Design review of a minibinder against a histone acetyltransferase

The starting design is a 70-residue minibinder that includes a helix and several strands, and the prediction cannot say with confidence how it sits on its target. That target is a histone acetyltransferase from a bony vertebrate, possibly a single domain of the enzyme. All structures and effects on binding here are computed by a model, not measured.

Target sequence: MLGPETNFLSAHSARDEAARLEEQRGVIGFHVIGNSLNQKPNKKILMWLVGLQNVFSHQLPRMPKEYITRLVFDLKHKTLALIKDGRVIGGICFRTFPSQGFTEIVFCAVTSNEQVKGYGTHLMNHLKEYHIKHDILNFFTYADEYAIGYFKKQGFSKEIKIPKTKYVSYIKDYEGATLMGCELIP

Starting design: DDDDDEELRELKEKALKLLRKILKPGETSKVLPIKDKKGNIIFAQIDLDEGEVKLYDADSDDDDVDVIRI

Co-folded model of the target and the binder:
């Protein structure tokens, strides 16, 4: 008789393992990228940012396209990009506030034909590892009604434990969205 | 060449119009994607301090860039 661990081996756990294997074999890749103002822009990085803009626009139709462009190409925002076959299929756009100890997640999406493959969880795990390495141990996001379930599974909660004064003037709400937070454990 | 010059002016105007919509106070430079008439992606690097717009063809492998004074 298998114990409680058999319930842990759900379809989501199997998808997470499959995504890890795809990364180990080089089928998918993860890169933290952003815009820069050096004298010679990296065209590959810029095209990946365009790909991210397109994925976010398709998956977030209520978000104005110009606003997505502004944040994705903003110097203060970075995006963890998921690359498959040289193309962007998903990502998480974020802005760090190191002196305040948190990061705001502003966009999170995977293109429709690549969903339900564990990539959303794998993206979030990579994002957490990245921030732990940079000694930033709190995430905030304004989640729309469709994203609340995803963020709860990633360890986010509507109960914010850090003082409101640490974040309220640094992040802006979105109409119809719920503020959620996640504390990262090293 | 006259058609090319008009196209460059149109791309410059497009880049500046987009910049005015999304530039934050205090920003003097930014790289933005725009599309030409054919739908090709052009990266516009705007630098207000240098008074120029650099246009990069997304499909080019080299540093071939058009520079336009603002």
């Amino acid at each position: 008789m298998l114990g409680p661990e058999t319930n842990f081996l759900s379809a989501h756990s199997a998808r997470d393992e499959a995504a890890r294997l795809e990364e180990q074999r080089g089928v998918i890749g993860f890169h933290v990228i952003g815009n820069s103002l050096n004298q010679k822009p990296n065209k590959k990085i810029l095209m990946w940012l365009v790909g991210l803009q397109n994925v976010f626009s398709h998956q977030l139709p209520r978000m104005p396209k110009e606003y997505i462009t502004r944040l994705v190409f903003d110097l203060k925002h970075k995006t963890l990009a998921l690359i498959k076959d040289g193309r962007v299929i998903g990502g998480i756009c974020f802005r760090t506030f190191p002196s305040q100890g948190f990061t705001e997640i502003v966009f999170c999406a995977v293109t429709s034909n690549e969903q339900v493959k564990g990539y959303g969880t794998h993206l979030m795990n990579h994002l957490k590892e990245y921030h732990i390495k940079h000694d930033i141990l709190n995430f905030f996001t304004y989640a729309d009604e469709y994203a609340i379930g995803y963020f709860k599974k990633q360890g986010f909660s509507k109960e914010i434990k850090i003082p409101k004064t640490k974040y309220v003037s640094y992040i802006k709400d979105y109409e119809g969205a719920t503020l959620m937070g996640c504390e990262l454990i090293p | 060449d006259d058609d090319d010059d008009e196209e460059l002016r149109e791309l410059k105007e497009k880049a500046l119009k987009l910049l005015r919509k999304i530039l934050k106070p205090g920003e003097t430079s930014k790289v933005l994607p725009i599309k030409d008439k054919k739908g090709n992606i052009i990266f516009a690097q705007i630098d207000l301090d240098e008074g120029e717009v650099k246009l990069y063809d997304a499909d080019s492998d080299d540093d071939d860039v058009d520079v336009i004074r603002i």

Each mutant is built on the reference, meaning the best design so far, and is compared with it. The starting design is the first reference, and substitutions always refer to the binder.

In silico, D62T should not appreciably alter affinity for the target. The substitution replaces a negatively charged loop aspartate with a neutral, still polar threonine. The binder has no dependable placement before or after, so there are no contacts to compare. The starting design remains the reference.

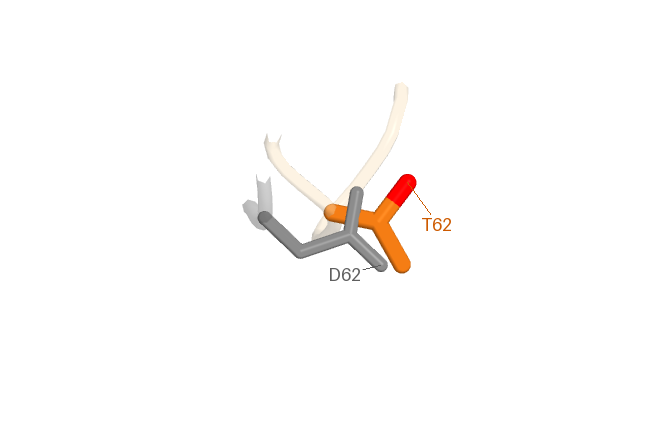
Close-up of binder D62T, with the old side chain in gray and the new one in orange; target residues are blue in the close-ups, but none is near enough to appear here. Each close-up shows one of several predicted models, with close polar atoms joined by dashes; the description keeps to bonds found in a majority of the models.

For S29A, the predicted consequence is better binding. With serine at this position in the first strand, the binder has no settled place on the target. With alanine it has one, and A29 rests against target L37. Removing the hydroxyl leaves a small nonpolar side chain, which plausibly suits a leucine neighbor better than a group that needs water or a hydrogen-bond partner. S29A is carried forward in the new reference.

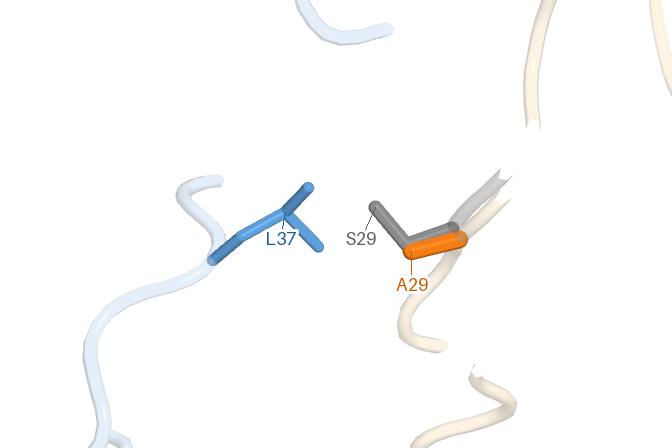
Binder S29A is shown beside target L37.

Predicted binding with V31Q worsens sharply. In the reference, V31 of the first strand makes a backbone hydrogen bond to target N35 and lies against target L46. With glutamine there, the model can no longer place the binder reliably. Valine is compact, nonpolar and well suited to a strand, so a longer, polar side chain probably fits both the strand and the neighboring leucine less well. V31 is kept.

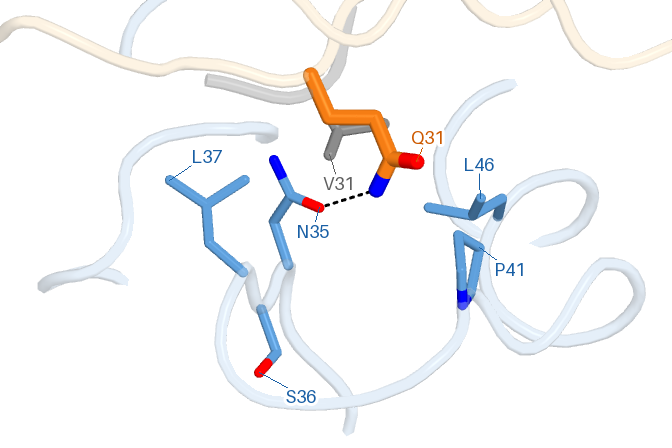
Binder V31Q is shown with target N35, S36, L37, P41 and L46.

By the calculation, I22W should lower affinity for the target. I22 lies in the binder's first helix and leans on target R70, whose side chain offers a hydrocarbon stretch beneath its charged tip. The tryptophan mutant has no well-defined position on the target. Its large ring may be hard to accommodate where isoleucine fits, and the substitution is dropped.

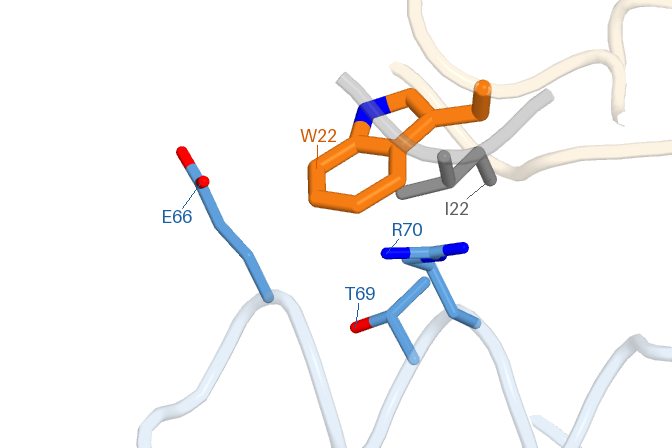
Binder I22W is shown with target E66, T69 and R70.

For I22D, the modelled consequence is weaker binding. An aspartate could in principle pair with target R70, but the isoleucine's contact with that residue gives way to a complex too uncertain to interpret. Taken with the tryptophan result, this suggests that the position prefers a nonpolar side chain of moderate size to either a large ring or a short acid. The reference is unchanged.

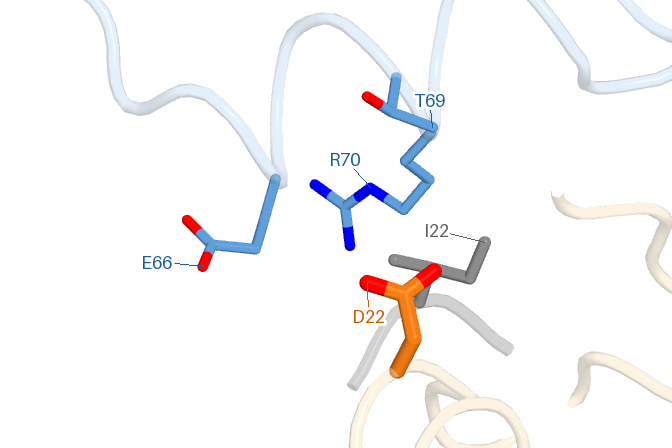
Binder I22D is shown near target E66, T69 and R70.

Binding with A29D is expected to worsen. The alanine that touches target L37 becomes a charged residue, and confidence in the binder's placement is lost. Both serine and aspartate fare worse than alanine here, which supports the inference that a polar group is unwelcome beside this leucine. A29 stays.

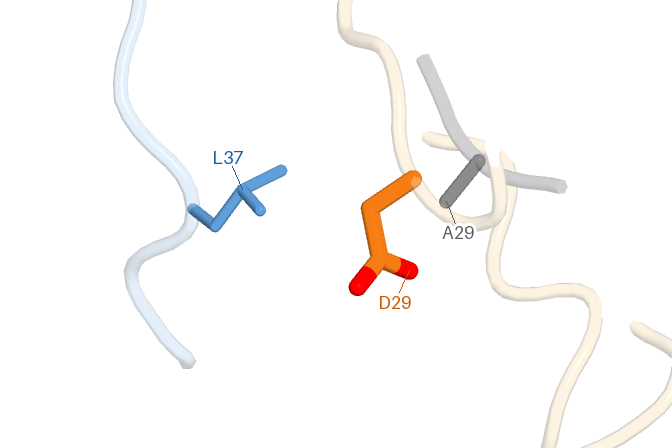
Binder A29D is shown next to target L37.

In silico, V31N should reduce affinity for the target. Valine supplies the backbone hydrogen bond to target N35 and the contact with target L46, whereas the asparagine mutant yields no trustworthy arrangement. Asparagine is shorter than glutamine and still loses ground, so length alone is unlikely to be the problem. Both amides add polarity and give up the branching near the backbone that suits valine to a strand. The reference retains V31.

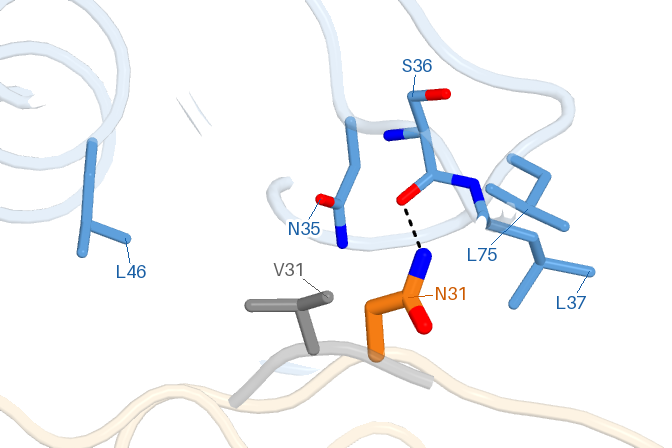
Binder V31N is shown among target N35, S36, L37, L46 and L75.

For D62V, the prediction is much weaker binding. In the reference, loop residue D62 makes a backbone hydrogen bond to target K43, and with valine the binder's docking becomes uncertain. A backbone bond does not require a particular side chain, so the contact alone does not explain the loss. The loop may prefer a polar residue, which would fit the neutral result for threonine, although that comparison involves a design with no settled placement to lose. D62 is kept.

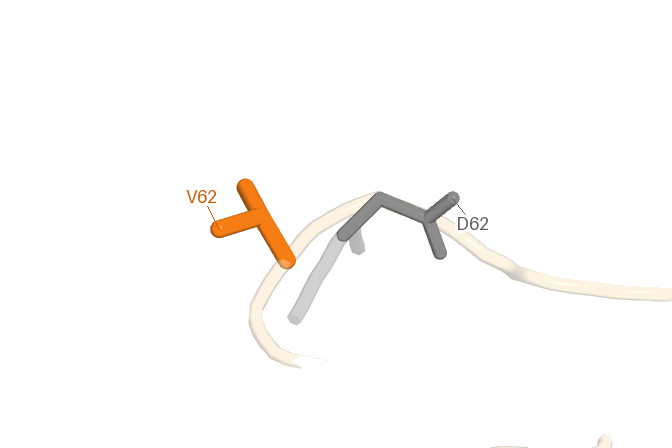
Binder D62V is shown with no target residue close enough to be drawn.

Computed binding with Q45R improves. Q45, in the second strand, only grazes target L37 and N38, while arginine makes a hydrogen bond to the backbone of target L37. Its longer reach and several hydrogen-bond donors probably let it meet a main-chain carbonyl that glutamine does not engage, adding a hold on the loop that binder A29 already touches. Q45R is carried forward, making the reference S29A+Q45R.

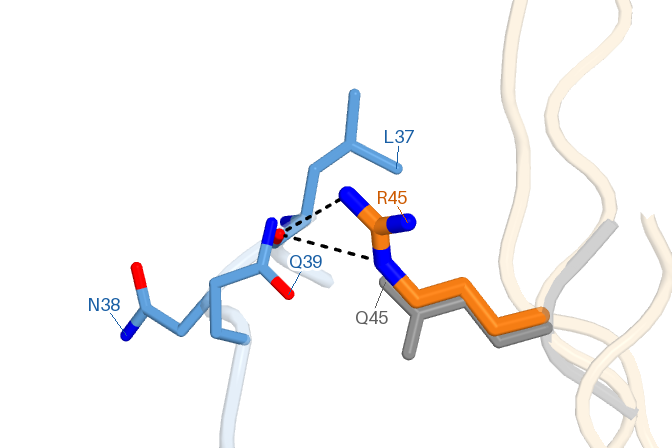
Binder Q45R is shown with target L37, N38 and Q39.

In silico, I22W+K24E+D61P should greatly lower affinity for the target. In the reference, I22 contacts target R70, and loop residue K24 forms a salt bridge with target D74 while lying near the like charge of target R95. Binder D61, also in a loop, has no lasting contact. The triple mutant cannot be positioned with any certainty. Reversing the charge at position 24 would put an acid beside target D74, a plausible cost, but the effects of the three substitutions cannot be separated. None is kept.

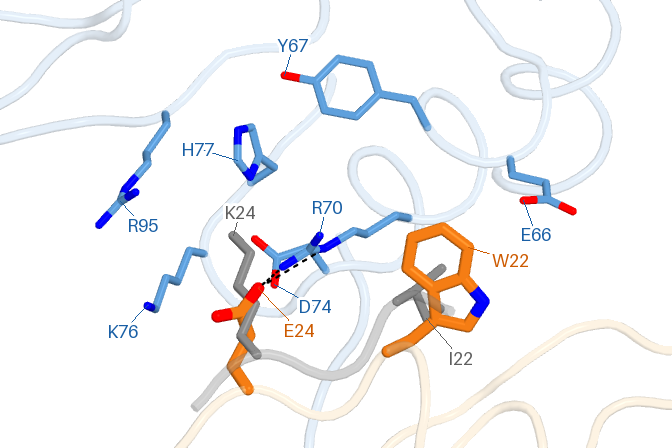
Binder I22W and K24E are shown with target residues including E66, R70, D74 and R95.

For V31Q+S60G+D61P, the computed consequence is far weaker binding. Q31 preserves the backbone hydrogen bond to target N35 and the contact with target L46, and adds a further hydrogen bond to N35. In the binder's loop, G60 keeps the serine's backbone bond to target K43, and P61 gains one to the same residue. Elsewhere, binder R45 settles against target L37, but binder A29 loses touch with that leucine and binder D63 loses a salt bridge with target K40.

Those losses may matter, as may a polar amide beside target L46 or a loop reshaped by glycine and proline. V31Q is unfavorable alone in an earlier reference, but its share here is unknown. New hydrogen bonds evidently do not guarantee a better prediction, and the reference stays S29A+Q45R.

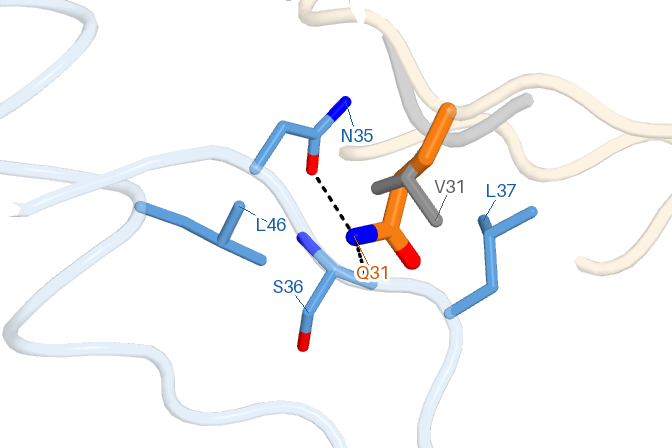
Binder V31Q is shown with target N35, S36, L37 and L46.

Binding with I22W, now added alone to S29A+Q45R, is predicted to worsen. This time the complex is well defined, and tryptophan touches target E66 as well as the R70 that isoleucine contacts. Binder P33 leaves target V50 for target T69, binder F43 gains contact with target F73, and binder Y56 forms a hydrogen bond to the backbone of target Q39. Such scattered changes suggest that the large ring shifts the binder into a less favorable fit. I22 is retained.

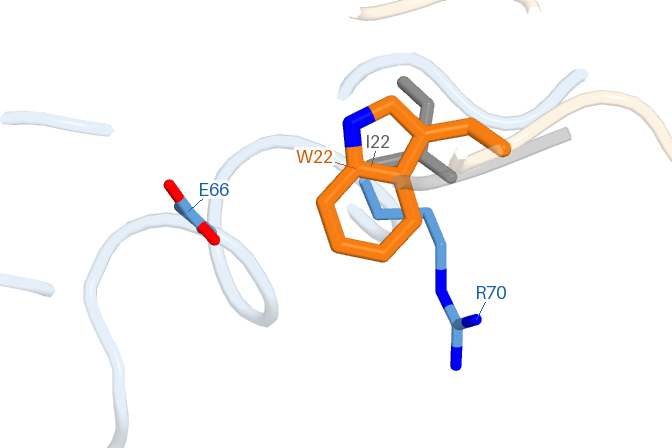
Binder I22W is shown alongside target E66 and R70.

According to the model, S60H should lower affinity for the target substantially. Serine and histidine both make the backbone hydrogen bond to target K43, so the contacts do not account for the drop. A bulky ring may suit this loop poorly, but that remains conjecture. The substitution is not carried forward.

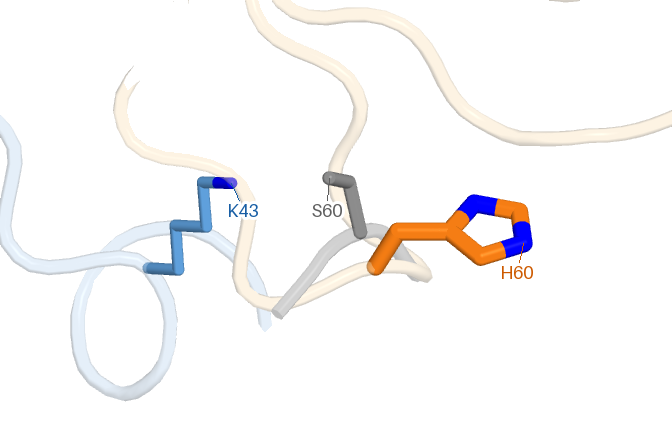
Binder S60H is shown beside target K43.

For D1S+K30S+D57P, the predicted consequence is stronger binding. Position 1 has no persistent contact as either aspartate or serine. In the first strand, K30 brushes target L37, F73 and D74, and S30 is just as lightly engaged with target N35, L37 and F73. In the third strand, P57 keeps the aspartate's backbone hydrogen bond to target K43. The clear addition is nearby binder L32, which now lies against target F73.

A smaller residue at position 30 may let the first strand sit closer, and proline may stiffen the backbone near target K43, but no mutant isolates either effect or that of D1S. All three substitutions join the reference.

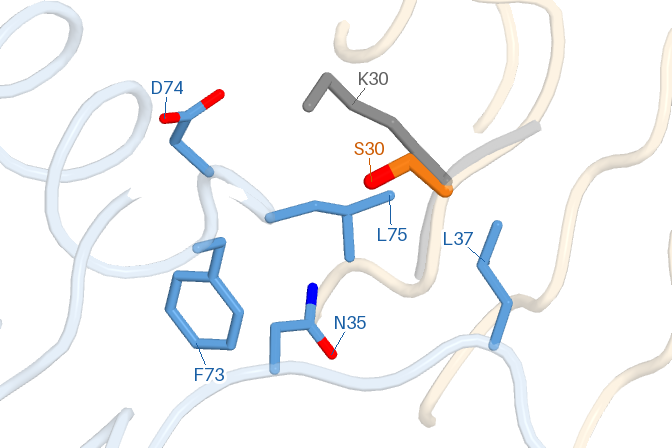
Binder K30S is shown with target N35, L37, F73, D74 and L75.

In silico, I22W on this updated reference should lower affinity for the target. Tryptophan spreads across target E66, T69 and R70, where isoleucine contacts only R70, while neighboring binder K21 loses its packing against target E66. The ring may be crowding out its neighbor, in line with the inference that it is too large for this position. The reference keeps I22.

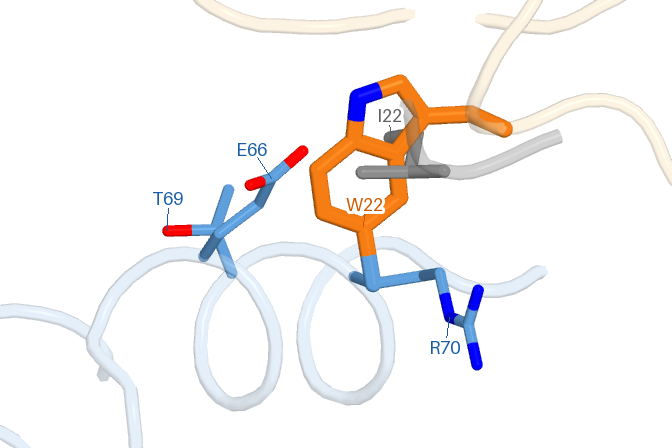
Binder I22W is shown together with target E66, T69 and R70.

The best design overall is D1S+S29A+K30S+Q45R+D57P. Its predicted binding is far better than that of the starting design, and its interface is modelled with confidence.

Final design: SDDDDEELRELKEKALKLLRKILKPGETASVLPIKDKKGNIIFARIDLDEGEVKLYPADSDDDDVDVIRI

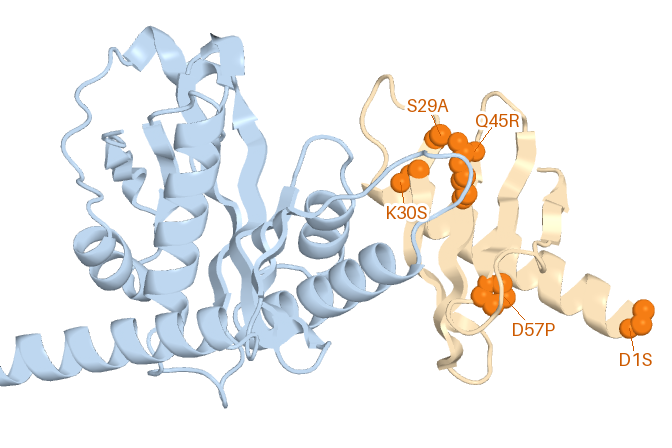
The whole final complex is shown with the target in pale blue, the binder in pale orange and the side chains that differ from the start as orange spheres.

The predictions favor a binder whose strands lay nonpolar side chains over the target's hydrophobic surface. In the first strand, A29 meets target L37, V31 meets target L46, L32 meets target F73, and P33 meets target V50 and F73. Position 29 does best small and nonpolar, and position 31 branched and nonpolar. Binder I41 against target M47, binder F43 against target L46, M47 and V50, and binder Y56 against target P41 extend this patch, although they, like L32 and P33, are untested by substitution.

Around that patch, the predictions favor hydrogen bonds involving the main chain: binder V31 to target N35, binder P57 and S60 to target K43, and a long donor, arginine, at position 45 to the backbone of target L37. On the binder's helix, a medium-sized aliphatic residue at position 22 suits target R70. Nearby, binder K21 and K24 form salt bridges with target E66 and D74, respectively. Like charges remain close between binder K24 and target R95 and between binder E27 and target D74, at an unknown cost. S1, S30 and P57 are supported only as a set.

The predictions argue against polar residues at binder positions 29 and 31, tryptophan or aspartate at 22, histidine at 60 and valine at 62, while K24E, S60G and D61P are disfavored only as parts of combinations. Overall, they favor side chains that match the size and polarity of the target surface over those that merely touch more of it.